# Mutating a minibinder against RutB

The target is peroxyureidoacrylate/ureidoacrylate amidohydrolase RutB from Bacillota.

Target sequence: MNDTVLIIIDIQNMYFEEGSYKLFDADEASLKAAKILNHFRSKNLPVIYIKHLFKDNKITKQELMRKCEIHKNVMPVHGETIIEKNYPSSFLNTDLKTCLDDLKASKLVVAGMMSHMCIDTTVRAAQNYGYDVTVLEDACTTKNLNTKNGEIHASVVHDVFMASLNGTFARVMTVDEYIGAENQQ

Starting binder sequence: MSEEEKEIVAEFFIKMLDQRKILKEVNEDEDEEEIDKEFQKIFDYQVDKDKLEDKKGELLKQVYKLLKQ

In silico complex, binder last:
Amino acid sequence: MNDTVLIIIDIQNMYFEEGSYKLFDADEASLKAAKILNHFRSKNLPVIYIKHLFKDNKITKQELMRKCEIHKNVMPVHGETIIEKNYPSSFLNTDLKTCLDDLKASKLVVAGMMSHMCIDTTVRAAQNYGYDVTVLEDACTTKNLNTKNGEIHASVVHDVFMASLNGTFARVMTVDEYIGAENQQ
Amino acid sequence: MSEEEKEIVAEFFIKMLDQRKILKEVNEDEDEEEIDKEFQKIFDYQVDKDKLEDKKGELLKQVYKLLKQ
């Protein structure tokens, strides 16, 4: 019985567009997410998408809907669950826990955006529930953060948050490392 | 076919080209049968999402033409 679920968090158009919230290496990270997505599909393993409902009263509803769509690099198919959220944690006020219980999931593989926000909060919550969590660091990305002492580049933000998660909360590895470990079974 | 309908079909076709490129890029097996199976799932989903069910037959014919390239 396979108890592993892929969770793809917030890989949505808003994070890919200039003049919006374009993230560092968003295209590259999303293609790594596409690789693990196709790996799970090839093994008939379940995939759950988390879709953040962004709010922006300075653009039209039509433009906001387009920006909130799941990005083409990880396009869903029928049979894959899409869960909408309004908070950084994918568990807060969502059906995610219920969906995972229905799947009898005990192992979560996580990819997506942003490393310092929705990834971080979701992984810590998942560990609190007792899940065995793997984070695919090259399938995650984030943005620059401003501090009192200056701006921190997204790659540094990403590395710090991945390091913070690794060990206590999750196993952090690359997509190729994950697939390589699975293929040796 | 109206200009508006031509644009809808063209945009759909471009999305499907992108999806096949992505599948080939991330699928190391290059088994065309496996790629075609996954592509069909994406095609069906996108037809439903774009509300193009009444054009599905025409779109599928255009996709098959693409697949023979």
């Amino acid at each position: 019985m396979n108890d592993t679920v892929l969770i793809i968090i917030d890989i949505q158009n808003m994070y890919f567009e200039e003049g919006s919230y374009k993230l560092f290496d968003a295209d590259e990270a999303s293609l790594k997410a596409a690789k693990i997505l196709n790996h799970f599909r090839s093994k008939n393993l379940p995939v759950i998408y988390i879709k953040h409902l962004f709010k922006d009263n300075k653009i039209t509803k039509q433009e906001l809907m387009r920006k909130c769509e799941i990005h083409k690099n990880v396009m869903p198919v029928h049979g894959e669950t899409i869960i909408e959220k309004n908070y950084p944690s994918s568990f807060l006020n969502t059906d995610l826990k219920t969906c995972l219980d229905d799947l009898k999931a005990s192992k979560l593989v996580v990819a997506g955006m942003m490393s310092h926000m929705c990834i971080d909060t979701t992984v810590r919550a998942a560990q609190n529930y007792g899940y065995d969590v793997t984070v695919l660091e090259d399938a995650c990305t984030t943005k620059n953060l401003n501090t009192k002492n200056g701006e921190i580049h997204a790659s540094v933000v990403h590395d710090v948050f991945m390091a913070s998660l690794n060990g206590t909360f999750a196993r952090v590895m690359t997509v190729d490392e994950y697939i390589g470990a699975e293929n040796q079974q | 076919m109206s200009e508006e309908e031509k644009e809808i079909v063209a945009e759909f076709f471009i999305k499907m080209l992108d999806q096949r490129k992505i599948l080939k890029e991330v699928n190391e097996d290059e088994d065309e049968e496996e790629i075609d199976k996954e592509f069909q799932k994406i095609f069906d989903y996108q037809v439903d999402k774009d509300k193009l069910e009444d054009k599905k037959g025409e779109l599928l014919k255009q996709v098959y033409k693409l697949l023979k390239q």

All structures and effects on binding described here come from computation, not from measurement.

## Step 1: D18->G + I42->F + K49->R

With D18->G + I42->F + K49->R, the binder ranks far below the starting design, which remains the baseline. Binder D18 and K49 originally form salt bridges with target K72 and E69, while I42 grazes target R41, M75 and V77. Glycine cannot keep the first bridge and may loosen helix 1, but the variant has no reliable pose, and the three effects cannot be separated.

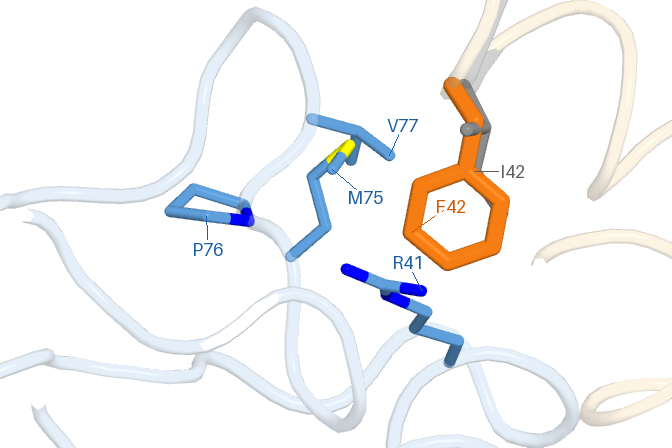
I42->F beside target R41, M75, P76 and V77, with the old side chain gray, the new one orange and target residues blue. Each close-up shows one of several predicted models, with close polar atoms joined by dashes; the discussion ignores those that don't recur across predictions.

## Step 2: Q19->E

Q19->E is predicted to be very harmful and is dropped. In helix 1, binder Q19 hydrogen-bonds to the backbone of target K72 and rests against M75. Glutamate has a similar shape but is charged and lacks the amide hydrogens, so it probably cannot preserve that bond.

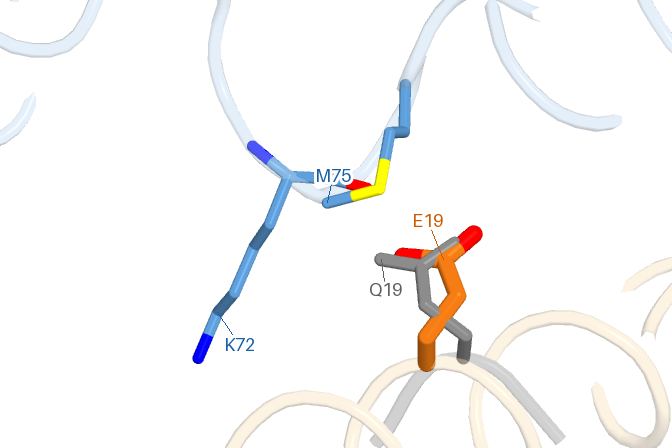
Q19->E with target K72 and M75.

## Step 3: I42->R

I42->R ranks higher and becomes the baseline. Where isoleucine only brushed the target, this helix 2 arginine lies against target M75, and binder D48 gains a hydrogen bond to target H78. These gains apparently outweigh the cost of a positive charge near target R41.

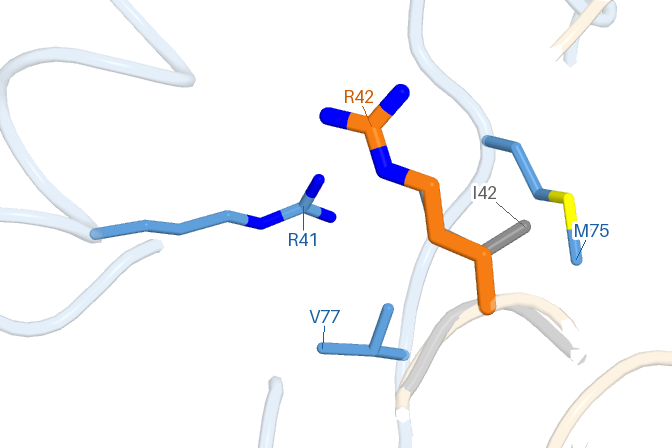
I42->R near target R41, M75 and V77.

## Step 4: Y45->L

Predicted binding is far weaker with Y45->L, so tyrosine stays. From helix 2, binder Y45 spans target M75, P76, V77 and H78. Leucine is hydrophobic too, but likely cannot cover this loop as a broad aromatic ring does.

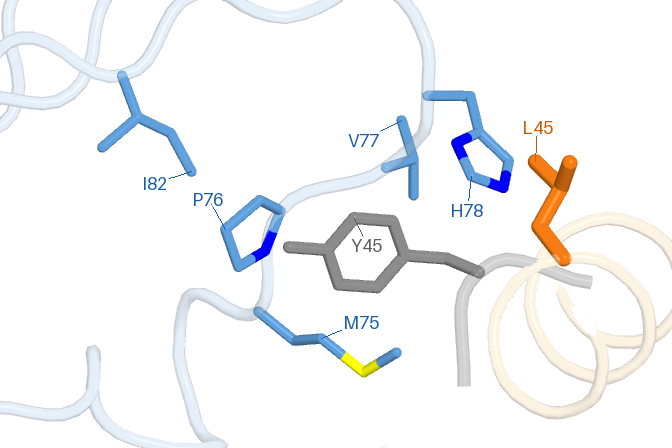
Y45->L overlaid on the baseline pose, with target M75, P76, V77, H78 and I82.

## Step 5: Q46->E

The Q46->E variant is predicted to bind much worse and is discarded. Binder Q46, also in helix 2, sits against target M75. A charged group is harder to strip of water than a neutral amide, which may make glutamate a poor neighbor for methionine.

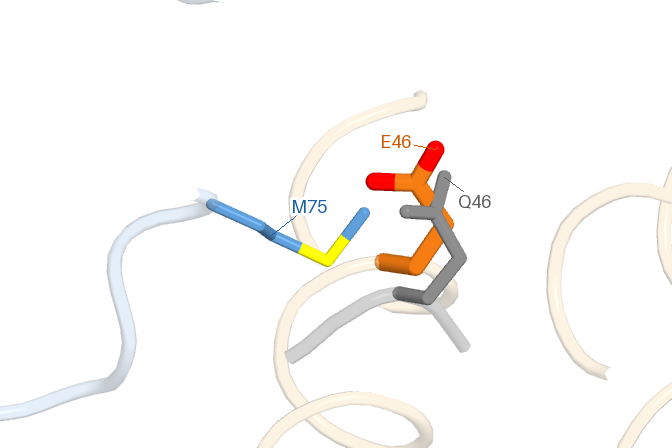
Q46->E beside target M75.

## Step 6: R42->Y

R42->Y ranks far lower, and arginine is retained. Binder R42 contacts target M75 close to target R41, whereas the tyrosine variant cannot be placed with confidence. Removing the like charge is evidently not enough. A rigid ring may fit poorly here, consistent with the phenylalanine variant of step 1, although that carries other mutations.

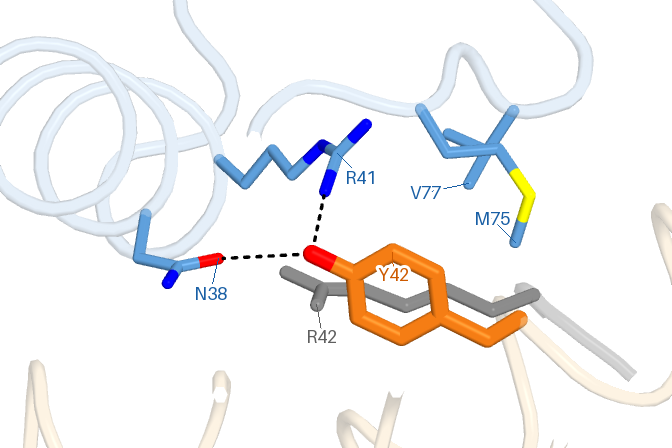
R42->Y among target N38, R41, M75 and V77.

## Step 7: D18->Y + E38->Q + K61->N

Together, D18->Y + E38->Q + K61->N are predicted to be helpful, and all three carry forward. Binder Y18 gives up the salt bridge to target K72 but still leans on that residue, and adds a hydrogen bond to target N73. Binder Q38 only skims target R41 and S42, and position 61 in helix 3 has no persistent contact before or after.

The gain comes although binder I22 and R42 lose their packing against target N73 and M75, respectively. Tyrosine is a plausible contributor, but its effect is not isolated.

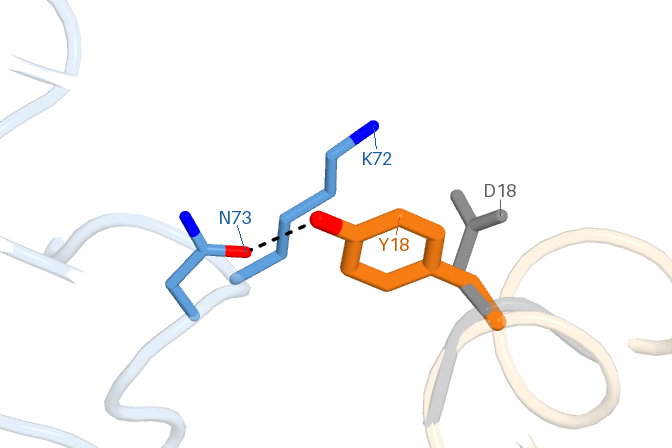
D18->Y with target K72 and N73.

## Step 8: Q19->L + V26->A + E34->L

The binder carrying Q19->L + V26->A + E34->L is predicted to bind far more weakly and is set aside. Leucine cannot reproduce the side-chain hydrogen bond from binder Q19 to target K72. Alanine offers less surface than binder V26, which nestles against target A34, K35 and N38, while binder E34 scarcely reaches target S42. Any of these changes could contribute.

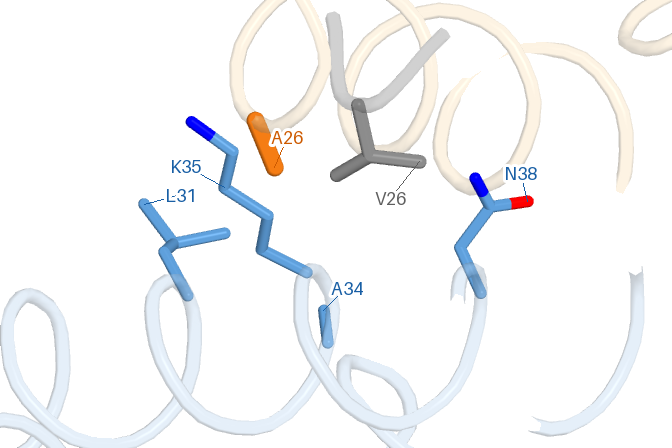
V26->A overlaid on the baseline pose, with target L31, A34, K35 and N38.

## Step 9: I22->L

I22->L ranks far below the baseline and is not adopted here. Binder I22, in helix 1, has only glancing contact with target L31, A34 and N73. Those contacts do not explain so large a loss from shifting a side-chain branch.

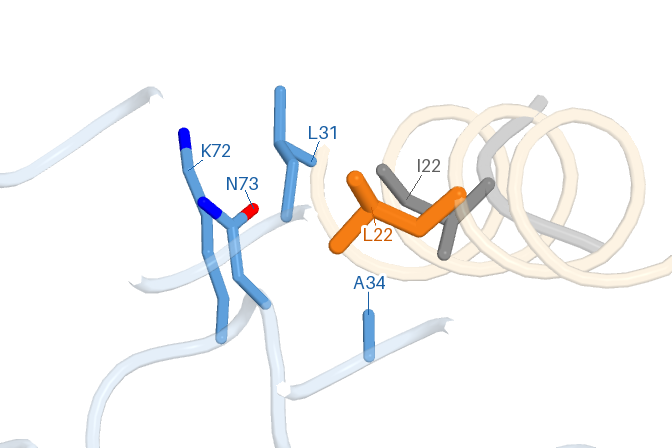
I22->L overlaid on the baseline pose, with target L31, A34, K72 and N73.

## Step 10: K51->G

Predicted binding is stronger with K51->G, which joins the baseline. Neither residue at this binder loop position holds a contact with the target, yet binder R42 regains its packing against target M75. Glycine may let the loop turn more easily and so adjust helix 2.

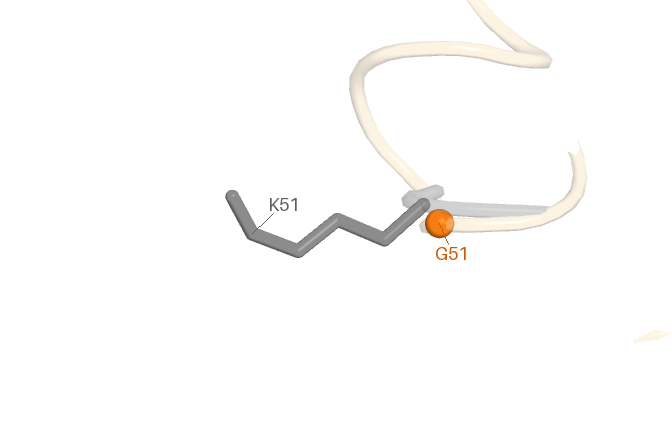
K51->G, with no target residue near enough to draw.

## Step 11: I8->T

I8->T is predicted to be strongly harmful and is rejected. Binder I8 has no lasting target contact, so the interface offers no explanation. A smaller, more polar side chain in helix 1 might destabilize the binder's own fold.

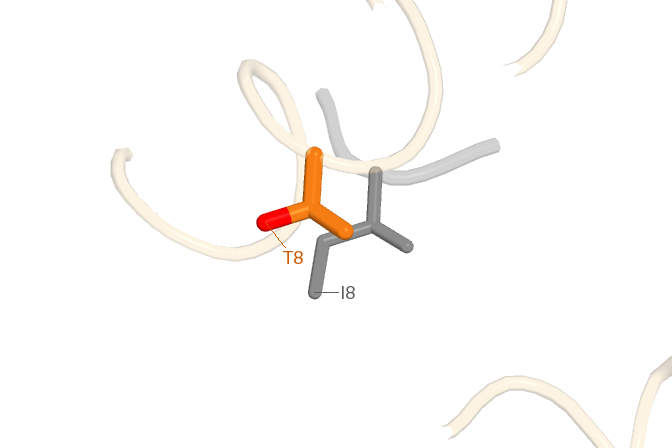
I8->T, with no target residue within drawing range.

## Step 12: Q19->N

With Q19->N, predicted binding is much weaker, and glutamine stays. Asparagine keeps the amide but is one methylene shorter, perhaps too short to reach the backbone of target K72 while touching M75. Taken with Q19->E, this suggests that both length and hydrogen-bond donation matter.

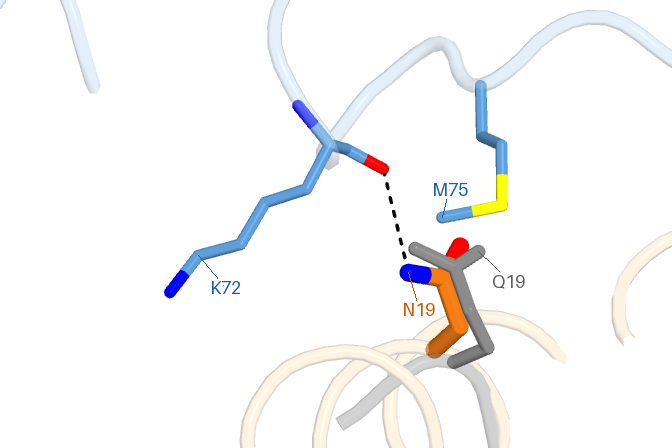
Q19->N with target K72 and M75.

## Step 13: N27->S

The N27->S variant is predicted to bind better and becomes the baseline. This binder loop position loses its hydrogen bond to target N38, keeping only a faint contact. Next to it, binder E28 trades a salt bridge with target K35 for hydrogen bonds to target H39 and N183, and escapes the like charge of target D176. The benefit may therefore come from rearranging the loop.

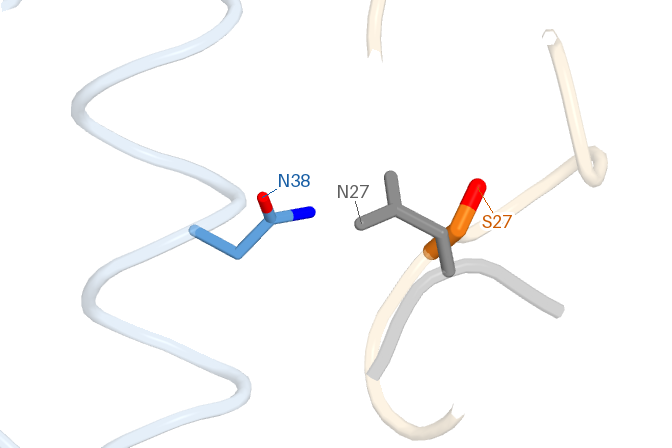
N27->S beside target N38.

## Step 14: I22->L + E30->L + Q40->R

With I22->L + E30->L + Q40->R, the binder is predicted to bind more tightly, and all three are kept. Binder L22 settles against target N73, loop residue L30 now grazes target N38 and S42, and binder position 40 still has no steady contact.

Binder S27 and Q38 both gain hydrogen bonds to target N38, Q38 through the target's backbone. Meanwhile binder Y18 and V26 lose packing against target N73 and N38, respectively, and binder E28 loses its bond to target H39. Since I22->L alone ranks far lower in step 9, its effect seems to depend on the accompanying or intervening mutations.

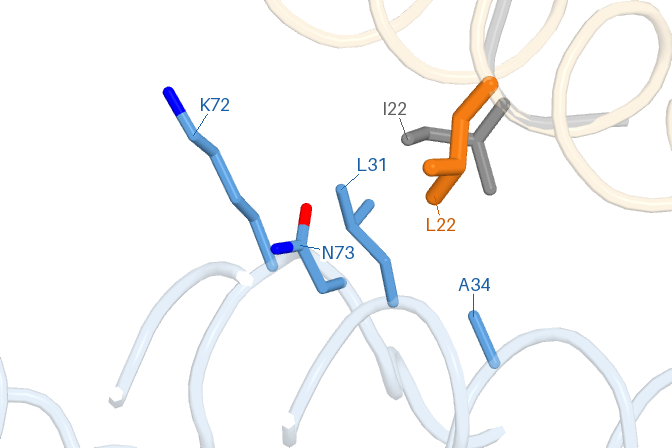
I22->L among target L31, A34, K72 and N73.

## Step 15: K15->L + E25->K + E34->T

K15->L + E25->K + E34->T ranks much lower, leaving the baseline unchanged. Of these binder residues, only E34 consistently touches the target, at S42. Threonine is shorter and less favorable in a helix, but the two charge changes in helix 1 could equally be responsible.

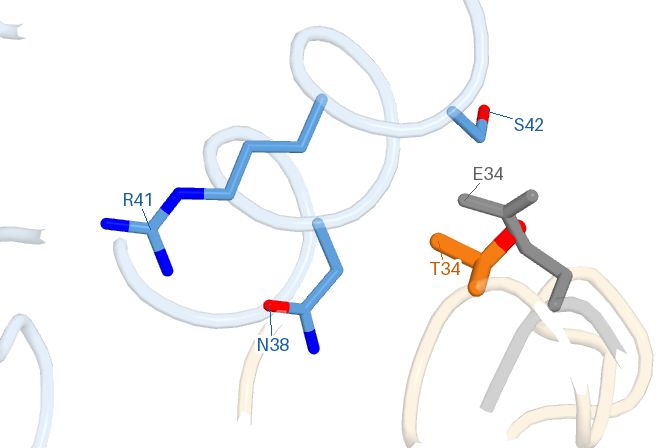
E34->T overlaid on the baseline pose, with target N38, R41 and S42.

## Step 16: Y18->R + L22->A + D44->Y

Predicted binding is far weaker with Y18->R + L22->A + D44->Y, and none is kept. Arginine would put a positive charge where binder Y18 meets target K72, and alanine would shrink the contact between binder L22 and target N73. Binder D44 only brushes target H78. With no dependable pose and three simultaneous mutations, the cause remains uncertain.

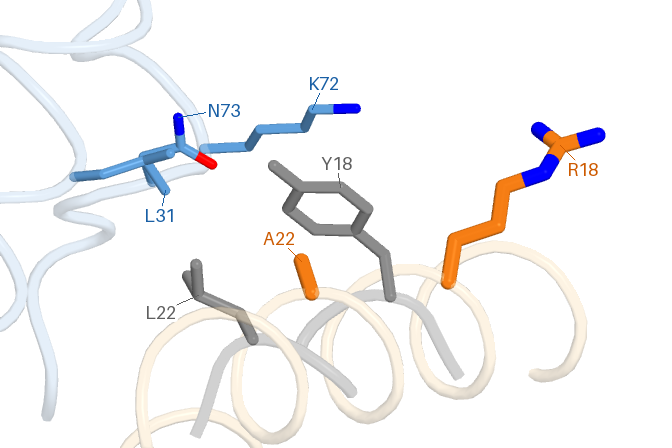
L22->A and Y18->R with target L31, K72 and N73.

## The resulting design

The best design is that of step 14, which ranks far higher than the start and has a confidently predicted interface. It carries D18->Y + I22->L + N27->S + E30->L + E38->Q + Q40->R + I42->R + K51->G + K61->N.

Final binder sequence: MSEEEKEIVAEFFIKMLYQRKLLKEVSEDLDEEEIDKQFRKRFDYQVDKDGLEDKKGELLNQVYKLLKQ

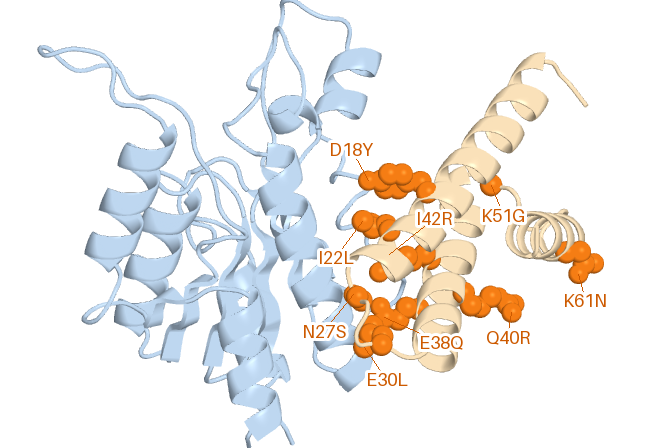
The final complex, with the target pale blue, the binder pale orange and side chains that differ from the start as orange spheres.

## What RutB wants from a binder

The predictions favor close coverage of the target loop from K72 to H78. On the binder, that means a full-length neutral amide at Q19 for the target backbone, a broad ring at Y45, and neutral Q46 and long, flexible R42 against target M75. Binder Y18 and L22 cover target K72 and N73, although both are supported only in combinations.

A second patch lies on the target helix from L31 to S42. The best-ranked design meets it with hydrophobic V26, with E34 against target S42, and with S27, Q38 and R42 hydrogen-bonding to target N38. Small loop residues, serine at binder position 27 and glycine at 51, are each predicted to help.

The predictions argue against glutamate at binder positions 19 and 46, asparagine at 19, leucine at 45 and tyrosine at 42. They also favor keeping binder I8, despite its lack of steady target contact, and treating even a conservative mutation at position 22 as dependent on its surroundings.